# Reviewing a nanobody against a Flavobacterium response regulator receiver domain

The target is a response regulator receiver domain-containing protein from Flavobacterium, and the sequence shown may be just one domain of it. The binder is a nanobody (VHH), numbered sequentially rather than by an antibody scheme.

Target sequence: MITNAHQLTPAPQNLPVQKTCFFIDDDEDDRDFFCAAIQEIDPTIKCVFATDGIDAMSQLHAGEWVPDYIFVDMNMPLMDGKQCLVEIKKIQRLQNVPTYLYSTSSNPKLVAEILDMGATDFLIKPTSMVALEHLLKEIVV

Starting nanobody: QVQLVESGGGLVQAEGSLRLSCLVSGDTFDDSLLGWYRQAPGKQREFVARITIEGSIKYADSVRGRFTISKDNSKKTLYLQMGSLQPEDTAVYYCRLIASGSYWGQGTQVTVSS

Backbone model:
């Protein structure tokens, strides 16, 4: 008789754990810059992309997967970053996933609001690759 | 240009107290979201407390009831009064200002010995 409490698994193999960054942004250049920066920091980190909030939610629901980090562009058509944050936080398995809002500019009232809604942090999009690498190294390392 | 300078860190015994200060240069203090963050060795930087332009305050669960954030607009200074300190509060503490941009201080070390 086998019960869930008595089902033993083998000791984990000594395999590297591959982290996944889910980057949600409608701008192809921003997605390319993000991936280049992540690969410079740690080429073992997998970049997964969504082109907008609707695409992002479709992928998150279809896969039952849990990314290690979520980055959401604030200004997207159809479903903006704030709306996307709300929908992500409704998904129970994603409640503890670090989720960052990512924007070219900030508004202190909007930032306070998204932080109260459960965003891990608000980040200003850097204008250079070196600055982007520096910013992301503080998060994914 | 906006500069943030933290002070008041140091070594303290468990159950002790410290007061951190963050002096902000420039003219954005009054119109900014202000906050404290901390980073323990080997961990990601985490939220500690924030205060809005209107004076609304939020704390991380781990510090609620022990830490108090406040500000003095006339002195352009943000404060964090830390009480009942525990070894788990050991970290570099950063002051942050959010206006049209986001600005960080250099950090001040707080070490709580057991």
């Amino acid at each position: 008789m086998i019960t869930n409490a008595h089902q033993l698994t083998p000791a984990p193999q000594n395999l590297p754990v591959q982290k996944t960054c889910f980057f949600i942004d409608d701008d192809e250049d921003d997605r390319d810059f993000f991936c280049a920066a992540i690969q410079e920091i740690d080429p073992t980190i997998k970049c997964v992309f969504a082109t907008d909030g609707i695409d992002a939610m479709s992928q998150l629901h279809a896969g039952e997967w849990v990314p290690d980090y979520i980055f959401v562009d604030m200004n997207m058509p159809l479903m903006d970053g704030k709306q996307c944050l709300v929908e992500i936080k409704k998904i129970q398995r994603l409640q503890n996933v670090p989720t960052y809002l990512y924007s070219t500019s900030s508004n202190p009232k909007l930032v306070a609001e998204i932080l109260d809604m459960g965003a891990t942090d608000f980040l200003i999009k850097p204008t250079s690759m070196v600055a982007l690498e520096h910013l992301l190294k503080e998060i994914v390392v | 240009q906006v500069q943030l300078v933290e002070s008041g860190g140091g070594l303290v015994q468990a159950e002790g107290s410290l007061r951190l200060s963050c002096l902000v240069s420039g003219d954005t203090f009054d119109d900014s979201l202000l906050g404290w963050y901390r980073q323990a060795p080997g961990k990601q930087r985490e939220f500690v407390a924030r205060i809005t332009i209107e004076g609304s305050i939020k704390y991380a669960d781990s510090v609620r009831g022990r830490f108090t954030i406040s500000k003095d607009n006339s002195k352009k200074t943000l404060y964090l009064q830390m009480g009942s300190l525990q070894p788990e509060d050991t970290a570099v503490y950063y002051c942050r200002l959010i206006a049209s941009g986001s600005y960080w201080g250099q950090g001040t070390q707080v070490t709580v010995s057991s």

The site on the target runs from a loop at Ser106, along a helix carrying Pro108, Lys109, Val111, Ala112, Leu115 and Asp116, to a strand bearing Asp121, Phe122 and Ile124. Glu138 and Ile139 extend it toward the C-terminus.

All structures and outcomes here are computed rather than measured, so real binding may differ. Each mutant is made from, and compared with, the current lead, the best design up to that point.

## Ile98Ala

The nanobody's Ile98, in CDR3, rests against the target's Val111. Trimming it to alanine causes a large predicted loss, and the model finds no reliable placement for the mutant. A lone methyl group probably cannot fill the hydrophobic space beside Val111.

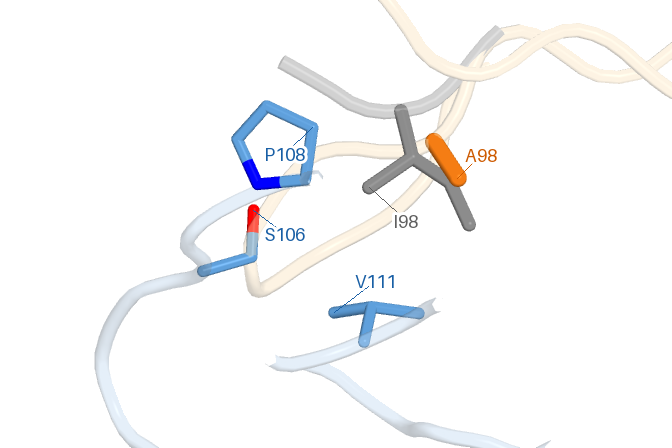
Ile98Ala overlaid on the earlier design's pose near Ser106, Pro108 and Val111, with the old side chain gray, the new one orange and target residues blue. The close-ups each come from a single predicted structure, whose polar contacts are dashed; the text follows the consensus of the predictions, so the two can differ.

## Asp31Glu

Asp31, in CDR1, only grazes the target's Pro108. With glutamate here, predicted binding is essentially unchanged, so the starting design remains the lead. The longer acid makes the same marginal contact, suggesting that its length matters little at this edge.

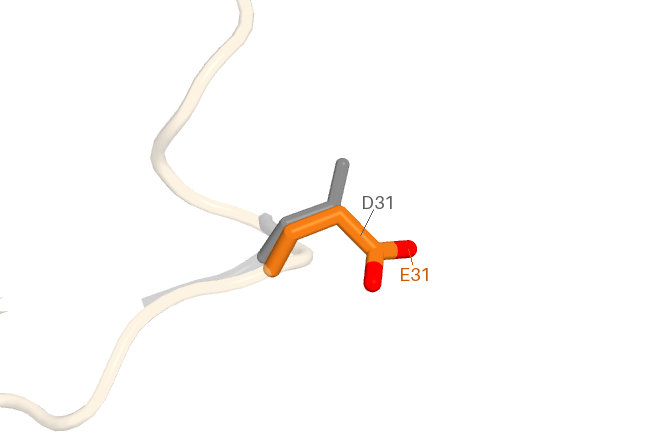
Asp31Glu, with no target residue close enough to be drawn.

## Ser100Asp

Ser100, in CDR3, hydrogen-bonds through its backbone to the target's Ser106. The aspartate mutant is a better predicted binder and becomes the current lead. Asp100 only brushes Ser105 and Ser106, without the earlier hydrogen bonding, so the contacts do not explain the gain.

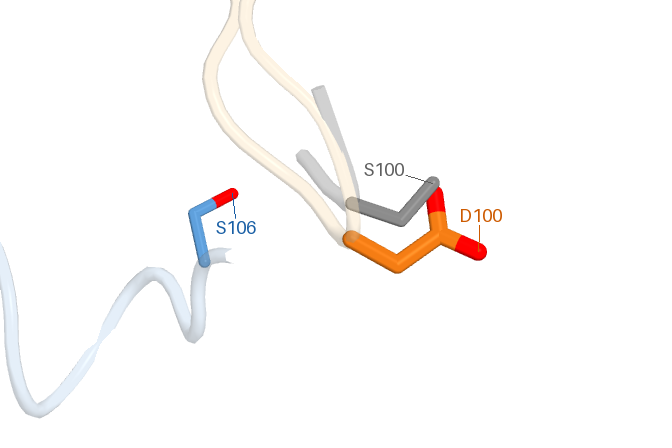
Ser100Asp beside the target's Ser106.

## Leu33Met

Leu33, in CDR1, lies across Pro108, Val111 and Ala112 on the target's helix. Swapping it for methionine makes predicted affinity much lower. Met33 keeps Val111 and Ala112 but loses Pro108. A flexible, unbranched chain may cover this patch less well than leucine's forked tip.

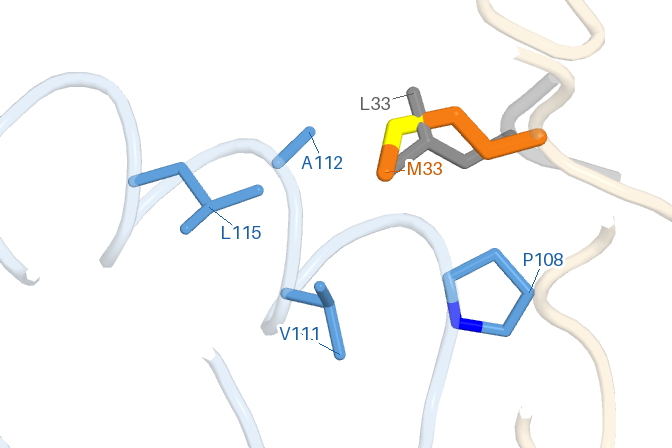
Leu33Met with the target's Pro108, Val111, Ala112 and Leu115.

## Ile98Asp

This swap puts aspartate in place of the isoleucine that meets the target's Val111. By the model, the mutant is far less likely to bind, and no dependable complex emerges. Burying a carboxylate against valine would cost hydration while giving up hydrophobic contact.

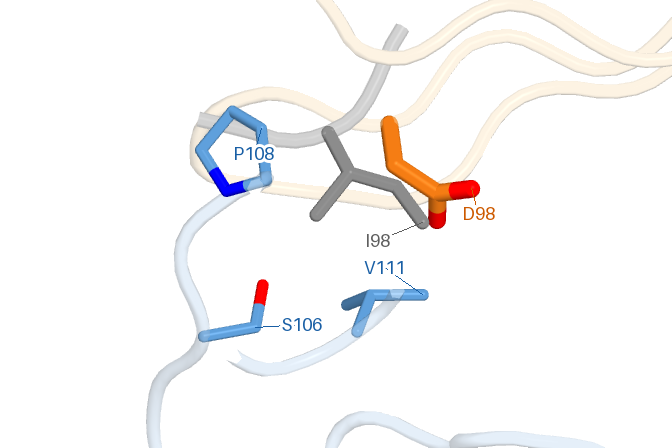
Ile98Asp near the target's Ser106, Pro108 and Val111.

## Thr52Val

Thr52, in CDR2, makes only slight contact with the target's Ala112. Valine is nearly the same shape, with a methyl for the hydroxyl. Predicted binding is sharply reduced, and the mutant's position is uncertain. So light a contact does not account for this, though the hydroxyl may help hold CDR2 in shape.

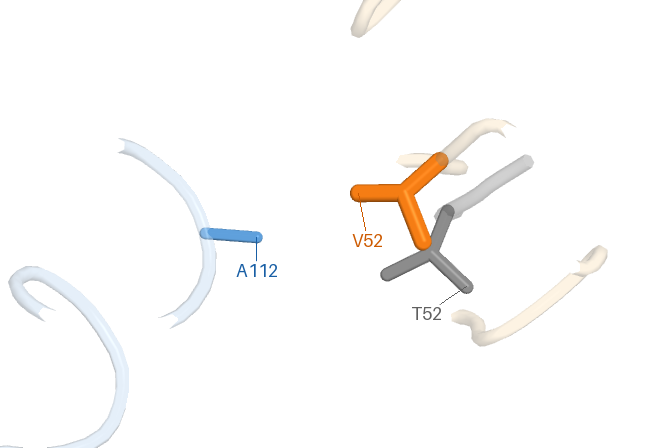
Thr52Val next to the target's Ala112.

## Ser102Asp

Ser102, in CDR3, sits just within reach of the target's Ile124. Aspartate here brings a predicted gain, and the mutant takes over as the current lead, carrying Asp100 with it.

Asp102 now packs against Ile124, and the backbone of Asp100 regains a hydrogen bond to the target's Ser106. An acid is no natural partner for isoleucine, so the benefit may come from CDR3 settling more closely onto the target.

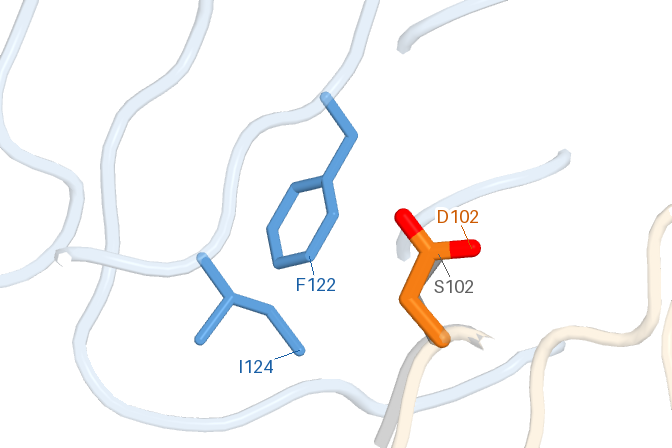
Ser102Asp with the target's Phe122 and Ile124.

## Ile98Leu

Leucine replaces Ile98, the partner of the target's Val111, keeping its size but moving the branch point outward. The result is a much poorer predicted binder.

Leu98 reaches Phe122 and Ile124 as well as Val111, but the rest of the interface shifts. The nanobody's Leu33 leaves Pro108, Val111 and Ala112 for Leu115, its Thr52 presses on Ala112, and its Ser56 hydrogen-bonds to Asp116. The new contacts apparently do not repay the disturbed fit. Together with the alanine and aspartate mutants, this suggests that position 98 needs isoleucine's shape as well as its hydrophobicity.

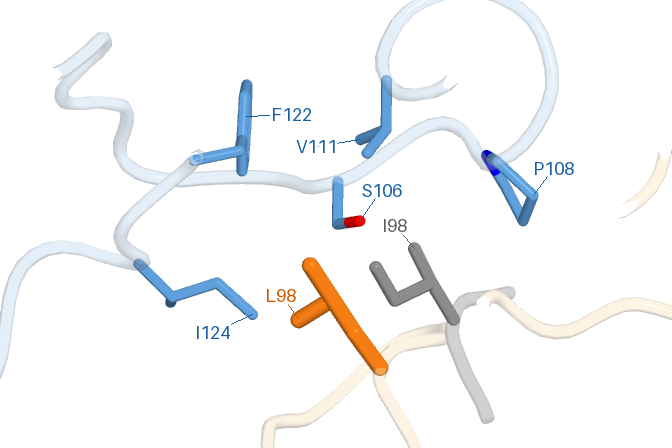
Ile98Leu among the target's Ser106, Pro108, Val111, Phe122 and Ile124.

## Glu54Gln

Glu54, in CDR2, forms a salt bridge with the target's Lys109. Glutamine keeps its length but removes the charge. Predicted affinity is far lower, and the model cannot dock the mutant convincingly. The charge pairing is probably what makes this position useful.

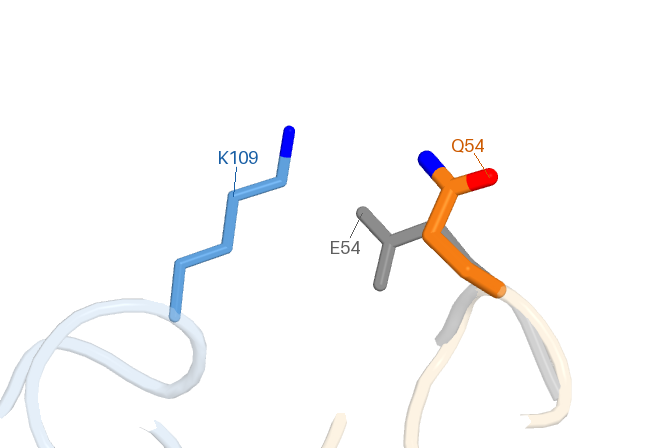
Glu54Gln superimposed on the earlier design's pose beside the target's Lys109.

## Arg50Lys

Arg50, in CDR2, lies against the target's Leu115 and makes a salt bridge with Asp116. Lysine retains the positive charge. The swap gives a large predicted loss, with no trustworthy binding arrangement. Charge alone seems insufficient, perhaps because lysine lacks arginine's reach and its flat guanidinium group with several hydrogen-bond donors.

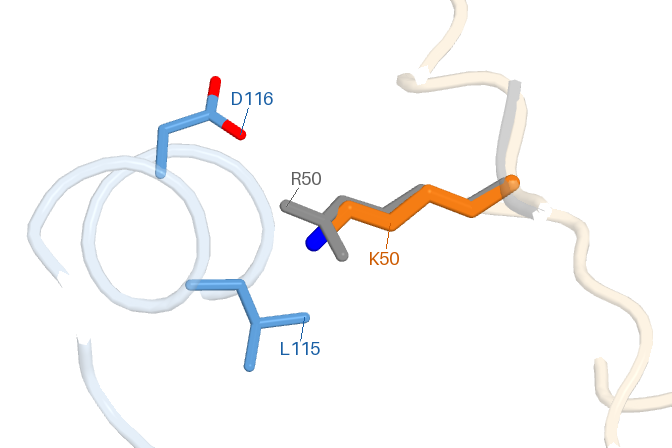
Arg50Lys placed on the earlier design's pose, with the target's Leu115 and Asp116.

## Arg50Gly

Glycine removes the side chain that spans the target's Leu115 and Asp116. Predicted binding is greatly reduced, and no clear complex forms in the model. Neither side-chain interaction can survive, and the added flexibility may also loosen the nanobody's backbone.

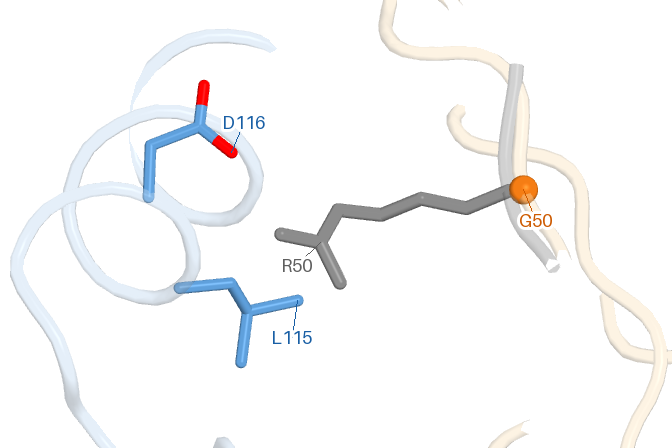
Arg50Gly set on the earlier design's pose near the target's Leu115 and Asp116.

## Arg50Val

Valine puts a small hydrophobic group where arginine meets the target's Leu115 and Asp116. This mutant is much less likely to bind, by the model, which leaves its placement unresolved. Valine is probably too short to cover Leu115 and cannot pair with the acid.

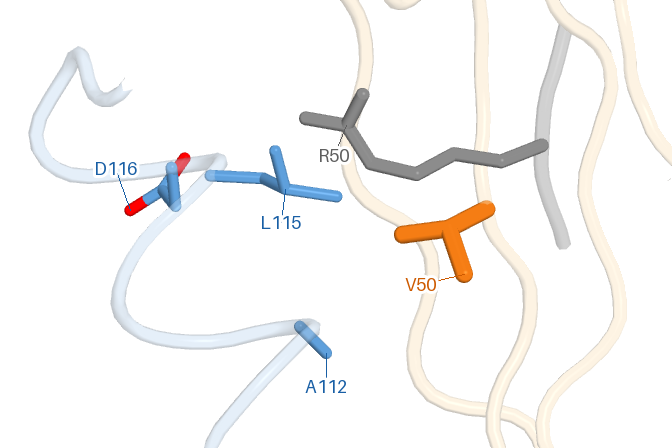
Arg50Val facing the target's Ala112, Leu115 and Asp116.

## Gly101Phe

Gly101, in CDR3, makes a backbone hydrogen bond to the target's Ser106. With phenylalanine in its place, predicted affinity is lower. Phe101 only skims Ser106, and the hydrogen bond is gone. The ring may crowd the loop, or the loop may need a backbone conformation that comes easily to glycine.

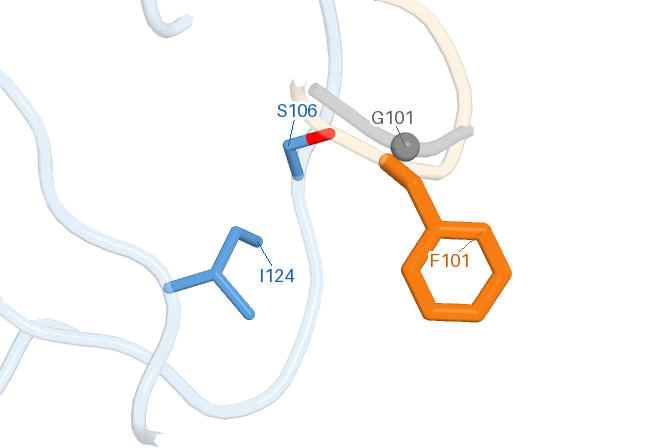
Gly101Phe with the target's Ser106 and Ile124.

## Leu33His

Histidine replaces the leucine that covers the target's Pro108, Val111 and Ala112. The predicted loss is large, and the model settles on no credible docking. A flat, polar ring is likely a poor match for this nonpolar patch. Since methionine also fares badly, shape appears to matter along with polarity.

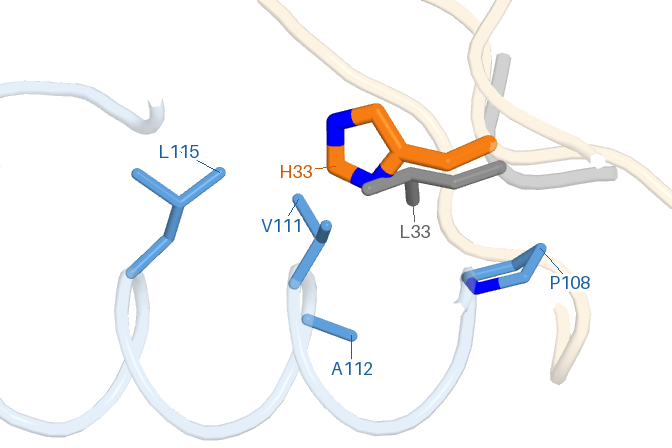
Leu33His by the target's Pro108, Val111, Ala112 and Leu115.

## Ser32Leu

Ser32, in CDR1, lightly touches the target's Pro108. The leucine mutant is a far poorer predicted binder and cannot be positioned with confidence. The original contact does little to explain this, but extra bulk could distort CDR1 right beside Leu33.

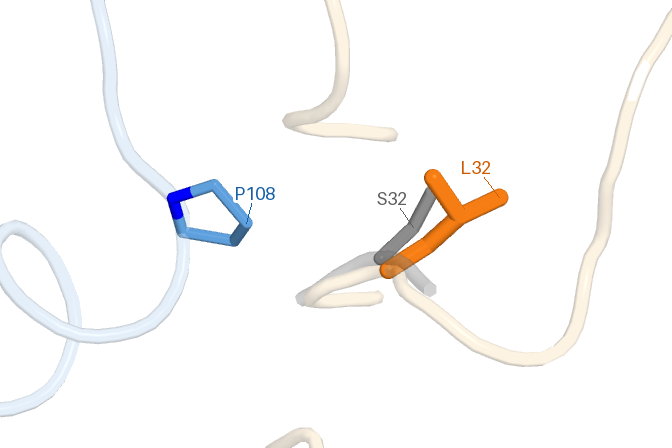
Ser32Leu overlaid on the earlier design's pose near the target's Pro108.

## Arg50Trp

Tryptophan brings a large aromatic ring to the position where arginine engages the target's Leu115 and Asp116. Predicted binding is strongly reduced. Trp50 leans on Ala112 and Asp116, losing both the Leu115 contact and the salt bridge, while the nanobody's Gln39 gains a hydrogen bond to the target's Glu138. As with lysine, glycine and valine, the likely problem is that the replacement cannot match arginine's combination of reach, shape and charge.

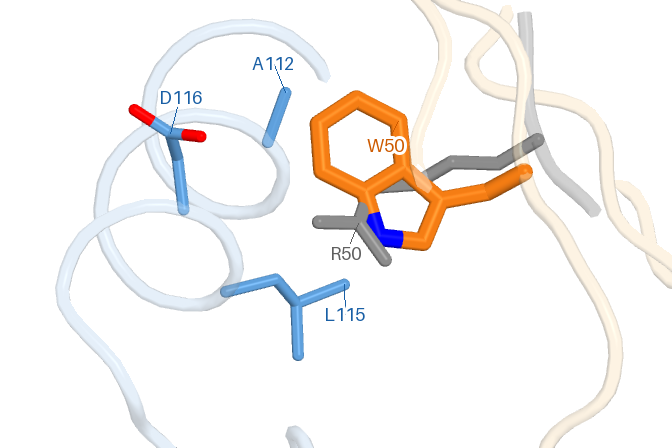
Arg50Trp against the target's Ala112, Leu115 and Asp116.

## The resulting design and what the target wants

The best design overall carries Ser100Asp and Ser102Asp. Its predicted binding is greatly improved over the start, although the modelled interface is only moderately confident.

Final nanobody: QVQLVESGGGLVQAEGSLRLSCLVSGDTFDDSLLGWYRQAPGKQREFVARITIEGSIKYADSVRGRFTISKDNSKKTLYLQMGSLQPEDTAVYYCRLIADGDYWGQGTQVTVSS

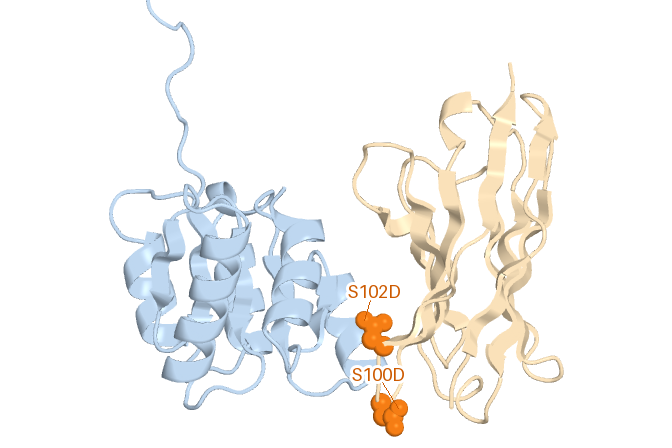
The whole final complex, with the target pale blue, the nanobody pale orange and the side chains that differ from the start as orange spheres.

The predictions favor a closely fitted hydrophobic center, with the nanobody's Leu33 over the target's Pro108, Val111 and Ala112, and its Ile98 against Val111. Charge pairs flank that center, with Arg50 meeting the target's Asp116 while covering Leu115, and Glu54 meeting Lys109. In CDR3, the predictions favor aspartate at 100 and 102 and glycine at 101, with the backbone from Ala99 to Gly101 hydrogen-bonded to the target's Ser106.

Other contacts are present but untested. The nanobody's Ile53 rests on Pro108 and Lys109, its Arg96 pairs with Asp121 and bonds to the Phe122 backbone, and its framework Gln44 bonds to the backbone of Glu138 and Ile139.

On the nanobody, the predictions argue against bulk at 32 or 101, polar groups at 33 or 98, and removing the hydroxyl at 52 or the charge at 54. Position 31 accepts either acid, but even conservative swaps at 33, 50 and 98 bring large predicted losses, so those positions are best left as leucine, arginine and isoleucine.